A binder for this site on a Sel1 repeat family protein has to cover a helical surface where methionine, leucine and alanine side chains lie among amides and charged groups. The chemical problem is to bury the nonpolar atoms without depriving their polar neighbors of hydrogen-bond partners. All structures and binding effects described here are computed predictions, and none is an experimental result.

Target sequence: MMLMNEPPAVVSTLPLPTAESTGDELFRMGLLYSTGQGGAPLDYVSAHMLFNLAAMRGSIEAKVYRKELSQEMASEEVAEAQRQAREWLAHG

Starting 66-residue minibinder: MTEEQKETKEELVKLVEEIKEKISPDDKKLNEMILFYKGNIDTSLDNLPNAKEMVEELKEIKKKVD

The binder meets the target mainly through its second and third helices. Helix 2 sets E32 against target M56 and R57, lays F36 across target N52, A85, R86 and L89, and directs N40 and T43 toward target Q82. Helix 3 brings N50, E53, M54 and E57 up to target R86.

## Variant 1: E32V/D46A

E32V/D46A ranks far worse than the starting design. In helix 2, E32 originally rests against target M56 and forms a salt bridge with target R57, while D46 only grazes target S75. The variant cannot be placed reliably on the target, so its contacts are unknown. Loss of the salt bridge is a plausible cause, but the mutations are not tested separately.

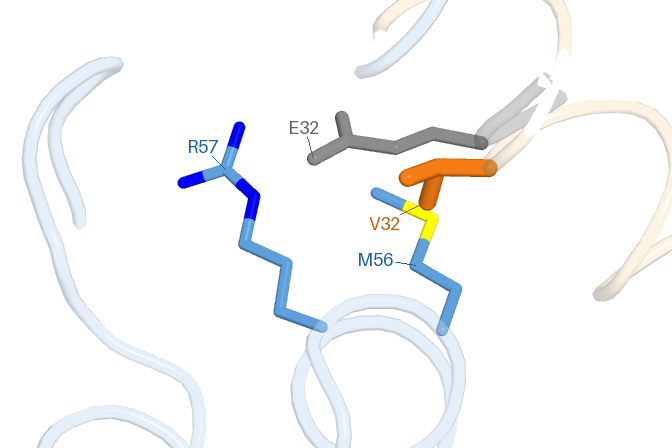
E32V, with the variant laid onto the earlier design's pose, showing the old side chain in gray, the new one in orange, and target M56 and R57 in blue. Here and below, any dashes link polar atoms that lie close in one sampled model; some don't hold up in repeat predictions, and the text doesn't count them.

## Variant 2: N40L

N40L is predicted to be severely damaging. The N40 amide, in helix 2, hydrogen-bonds to target N52 and Q82, and no dependable bound arrangement emerges once it is replaced. Leucine is similar in size, but its side chain cannot hydrogen-bond, so it probably leaves these target amides unsatisfied.

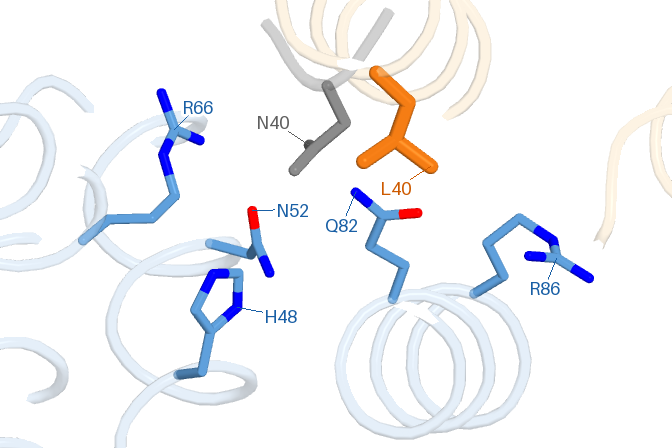
N40L with target H48, N52, R66, Q82 and R86.

## Variant 3: S44A/N50D

S44A/N50D is computed to be strongly unfavorable. Binder position 44, in helix 2, only brushes target Q82 as either residue. In helix 3, N50 hydrogen-bonds to target Q82 and R86, whereas D50 forms a salt bridge with R86 and loses the Q82 bond. Both lie against target A79.

The hydrogen bonds from binder N40 to target N52 and from binder T43 to target Q82 also disappear, although some packing is gained. Aspartate lacks the amide's donor group and may unsettle this network, but a contribution from S44A cannot be excluded.

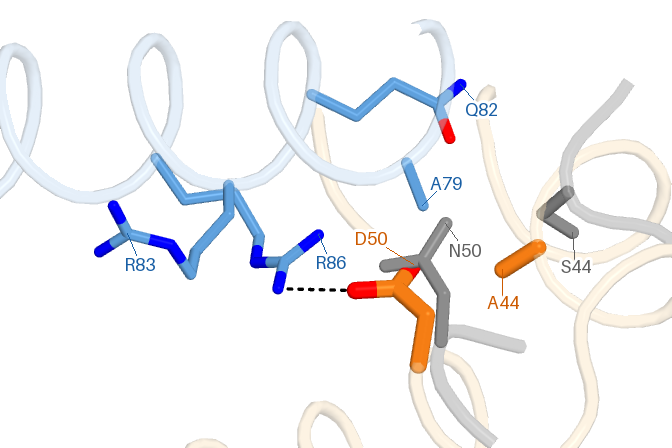
S44A/N50D with target A79, Q82, R83 and R86.

## Variant 4: K29R

K29R is predicted to be tolerated, ranking about level with the start. K29, in helix 2, hydrogen-bonds to the backbone of target A90, and arginine reaches the backbone of target L89 as well. Binder F36 also gains contact with target M56. Either basic side chain appears adequate here, and the starting design remains the running best.

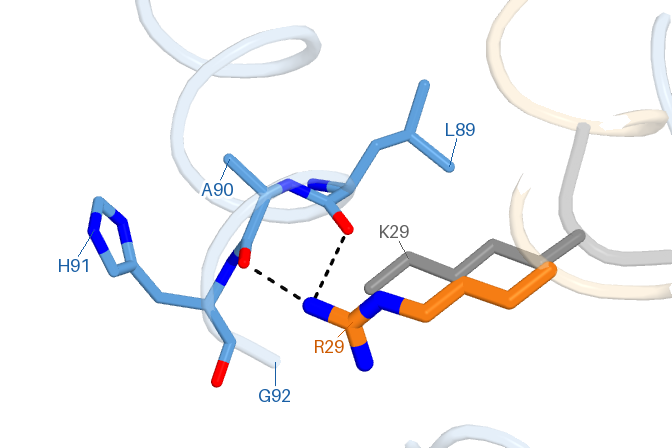
K29R with target L89, A90, H91 and G92.

## Variant 5: M54Y

With M54Y, the design ranks far worse. M54, in helix 3, lies against target R86, and the tyrosine variant has no trustworthy placement. A flexible methionine may fit alongside the arginine where a rigid, broader ring cannot.

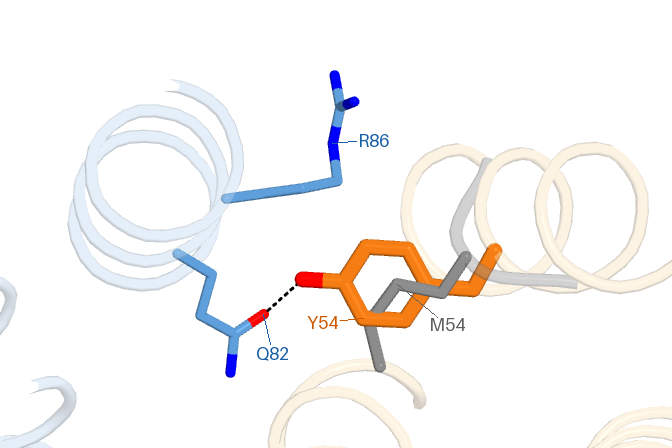
M54Y with target Q82 and R86.

## Variant 6: P49E

P49E is computed to be favorable and is carried forward in the running best. Neither residue, early in helix 3, makes a lasting contact with the target. Binder F36 gains packing against target M56, but that also occurs with K29R without benefit. The contacts therefore do not explain the gain, which may reflect a change in the binder's own backbone or charge.

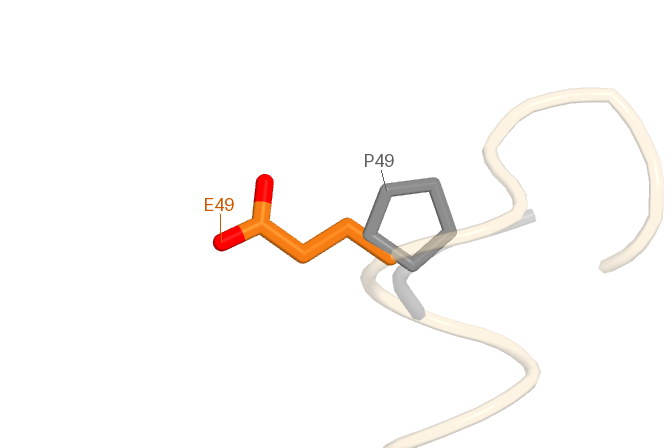
P49E, with no target residue near enough to be drawn.

## Variant 7: N47Y

N47Y is predicted to be highly damaging relative to the running best. N47, in the loop between helices 2 and 3, sits against target A79. Tyrosine keeps that contact and extends to target E76, but packing is lost between binder F36 and target Q82 and between binder E57 and target R86. The larger residue may shift the seating of the neighboring helices.

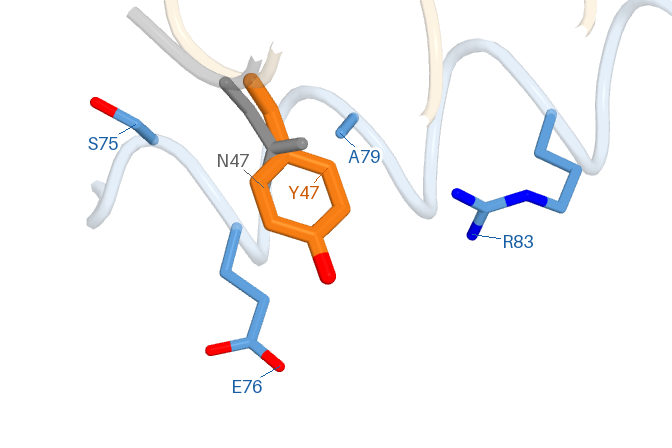
N47Y with target S75, E76, A79 and R83.

## Variant 8: E57F

E57F is computed to be roughly neutral and is not retained. Binder E57, in helix 3, lies along target R86 and forms a salt bridge with it, whereas phenylalanine makes no persistent target contact. Binder F36 also loses contact with target Q82. The unchanged rank suggests that this salt bridge contributes little overall.

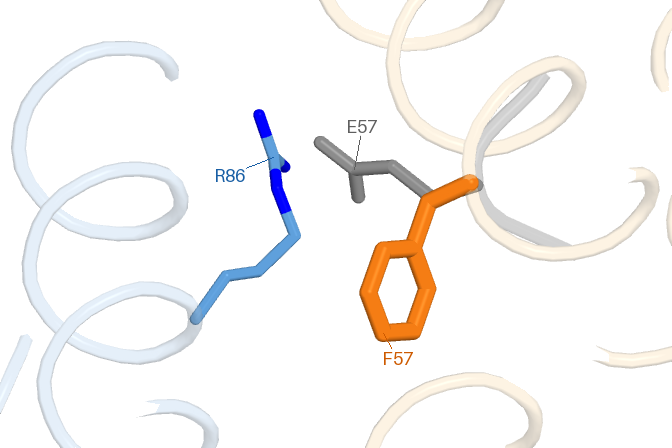
E57F with target R86.

## Variant 9: L35I

L35I ranks better and joins P49E in the running best. Just before this mutation, L35 in helix 2 makes only glancing contact with target M56, whereas isoleucine packs against it. Moving the branch point closer to the backbone preserves hydrophobicity while changing shape, which may give a closer fit to the methionine.

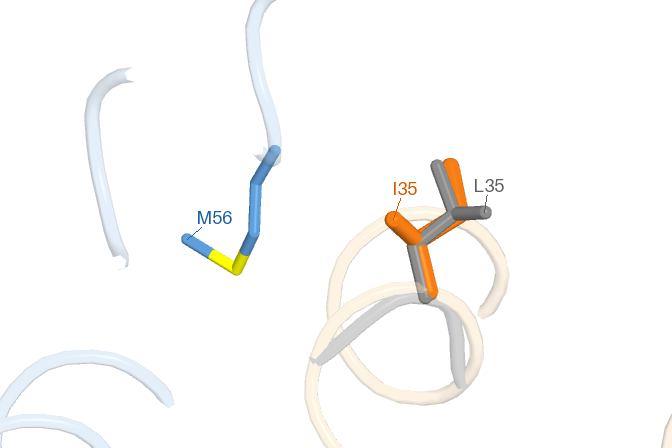
L35I with target M56.

## Variant 10: T43Y

T43Y is computed to be unfavorable. T43, in helix 2, hydrogen-bonds to target Q82. Tyrosine instead bonds to target H48 and S70 and lies against target H48, R66, V78 and Q82. Further packing appears elsewhere, but binder F36 and N40 both stop packing against Q82. The broader footprint apparently does not compensate for disturbing the arrangement around this glutamine.

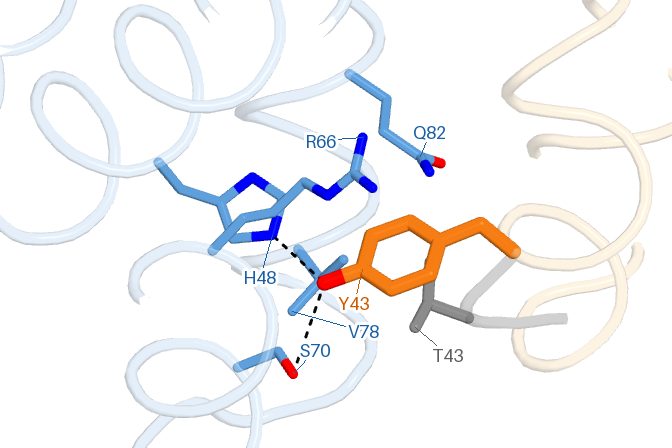
T43Y with target H48, R66, S70, V78 and Q82.

## Variant 11: M54Y/E56K

The helix 3 pair M54Y/E56K ranks far below the running best. Beforehand, M54 rests on target R86 and binder E56 has no stable target contact. Afterward, the bound arrangement is too uncertain to interpret. M54Y alone behaves the same way and is probably sufficient to explain the result, leaving the effect of E56K unknown.

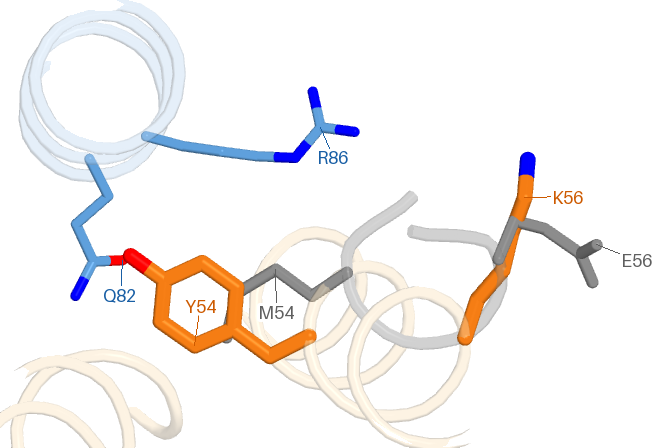
M54Y/E56K with target Q82 and R86.

## Variant 12: N40S

N40S is predicted to be damaging. Serine scarcely reaches target Q82 and loses asparagine's hydrogen bonds to target N52 and Q82. Binder F36 also loses contact with Q82, while binder K29 and M33 gain packing against target A90. Together with N40L, this suggests that the position needs both polarity and reach.

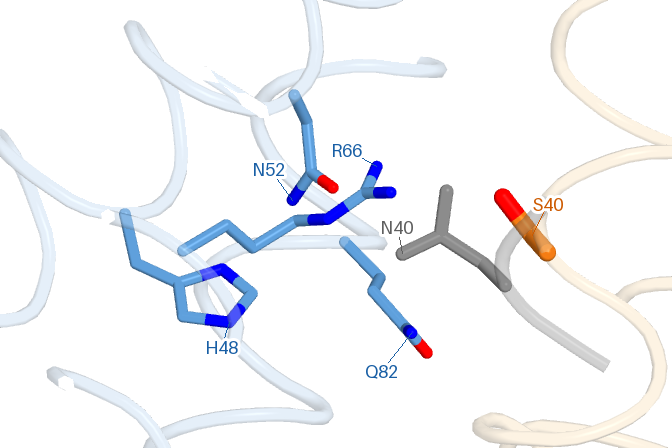
N40S with target H48, N52, R66 and Q82.

## Variant 13: D46N

D46N leaves the rank essentially unchanged and is not carried forward. At the end of helix 2, both the acid and the amide only skim target S75. The charge seems dispensable, which points toward E32V as the likelier problem in variant 1, although D46A is not tested alone.

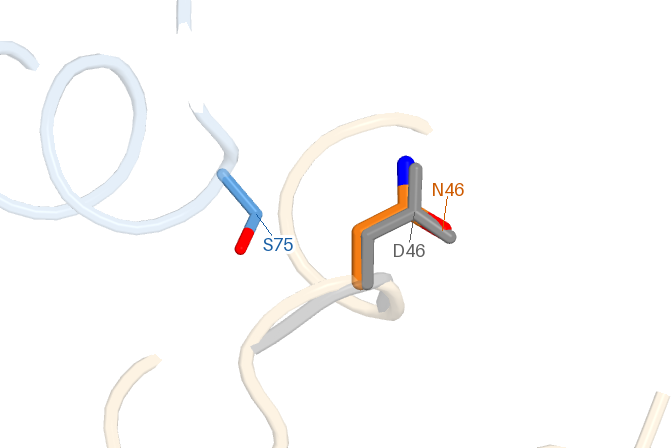
D46N with target S75.

## Variant 14: M33Q/E49Y

M33Q/E49Y is predicted to be advantageous and becomes the running best, with L35I retained. In helix 2, Q33 lies against target L89 as methionine does. In helix 3, E49 by now makes marginal contact with target R83, whereas Y49 has no consistent target partner.

Elsewhere, binder K29 gains packing against target A90 and binder F36 against target L53, while F36 and N40 lose theirs against target Q82. The same shifts accompany the unfavorable T43Y, so they do not readily explain the gain, and neither mutation can be credited alone.

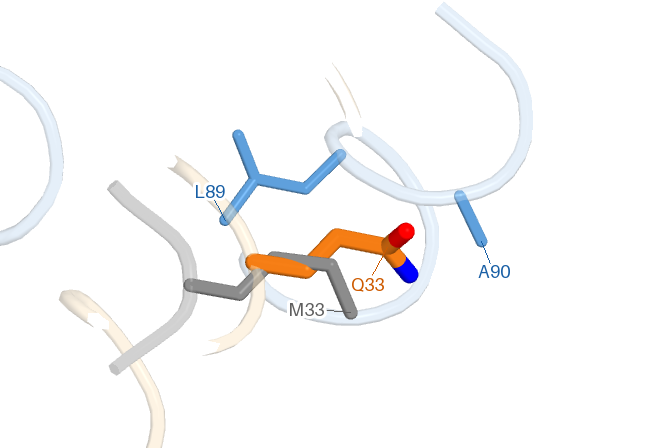
M33Q with target L89 and A90.

## Variant 15: Y37W

Y37W is computed to be very unfavorable. Both aromatic side chains, in helix 2, lie against target R86, so the contacts offer no explanation. The larger indole may fit poorly, or the tyrosine hydroxyl may have a role that is not apparent at the interface.

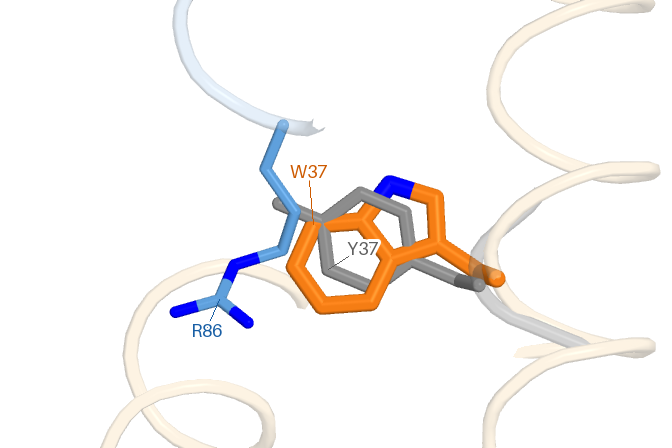
Y37W with target R86.

## Variant 16: E32K/N47E

E32K/N47E ranks far worse. In the running best, E32 contacts target M56 and pairs with target R57, while loop residue N47 touches target A79. The variant yields no reliable complex. Lysine would put a positive charge near R57, a plausible source of repulsion, but the new acid in the loop may also contribute.

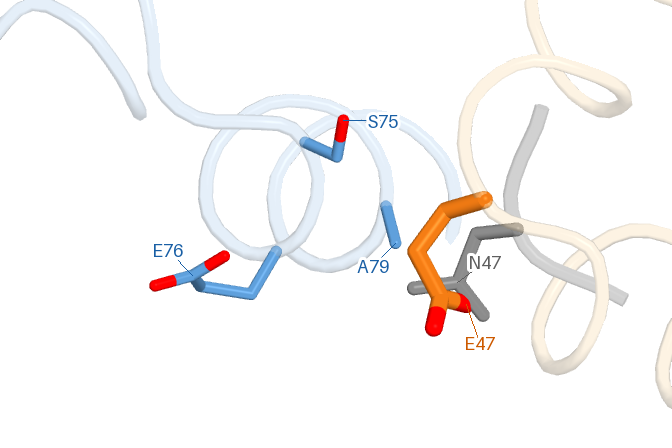
N47E with target S75, E76 and A79.

## Variant 17: E57Q

E57Q is predicted to be tolerated without a clear gain, and the running best is unchanged. Glutamine stays against target R86, replaces the salt bridge with a hydrogen bond, and removes a negative charge close to target E87. Lost attraction and relieved repulsion may offset each other, which would also fit the neutral result for E57F.

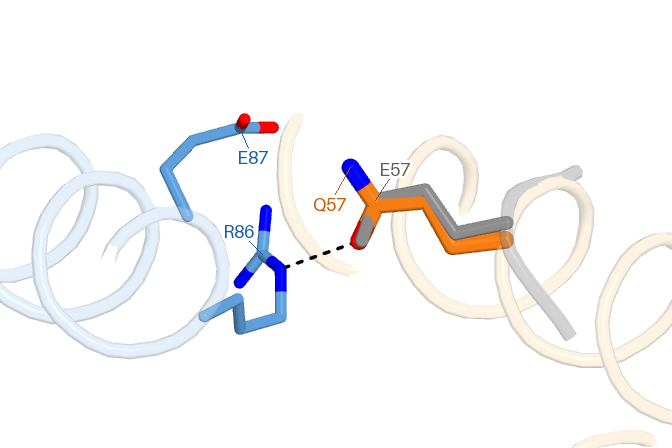
E57Q with target R86 and E87.

## The final design and the target's preferences

The overall best design is variant 14, which ranks far better than the start and has a confidently predicted interface. Its net mutations are M33Q/L35I/P49Y, with position 49 passing through glutamate.

Final sequence: MTEEQKETKEELVKLVEEIKEKISPDDKKLNEQIIFYKGNIDTSLDNLYNAKEMVEELKEIKKKVD

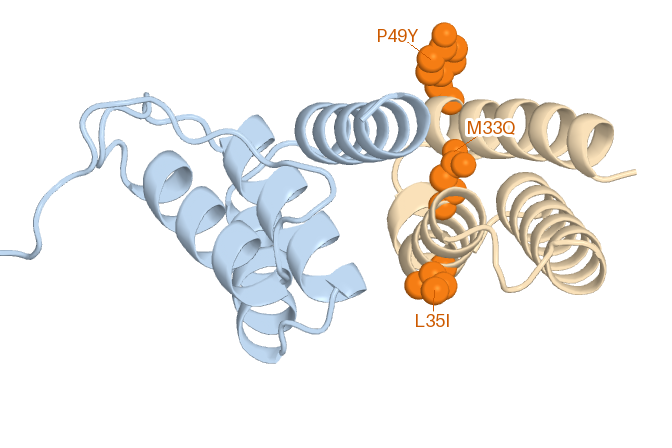
The whole final complex, with the target in pale blue, the binder in pale orange, and side chains that differ from the start as orange spheres.

The predictions favor a binder that meets target N52 and Q82 with compact, neutral hydrogen-bonding groups: asparagine at position 40, threonine at 43 and, on the evidence of a paired mutation, asparagine at 50. Against target R86, they favor tyrosine over tryptophan at binder position 37 and methionine over tyrosine at 54. Binder F36 provides broad aromatic packing across target N52, L53, M56, A85, R86 and L89, although no variant tests it.

Near target M56 and R57, the predictions support keeping glutamate at binder position 32, though it is only ever changed alongside another residue. Isoleucine is preferred to leucine at 35, even though its M56 contact is not among those seen in the final complex. Q33 and Y49 are favored as a pair. There is latitude at binder positions 29 (lysine or arginine), 46 (aspartate or asparagine) and 57 (glutamate, glutamine or phenylalanine).

The predictions disfavor a nonpolar or shortened side chain at binder position 40 and bulkier aromatic replacements at 37, 43, 47 and 54, even where these add contacts. They favor preserving the close fit around target N52, Q82 and R86 while adjusting the margins of the interface.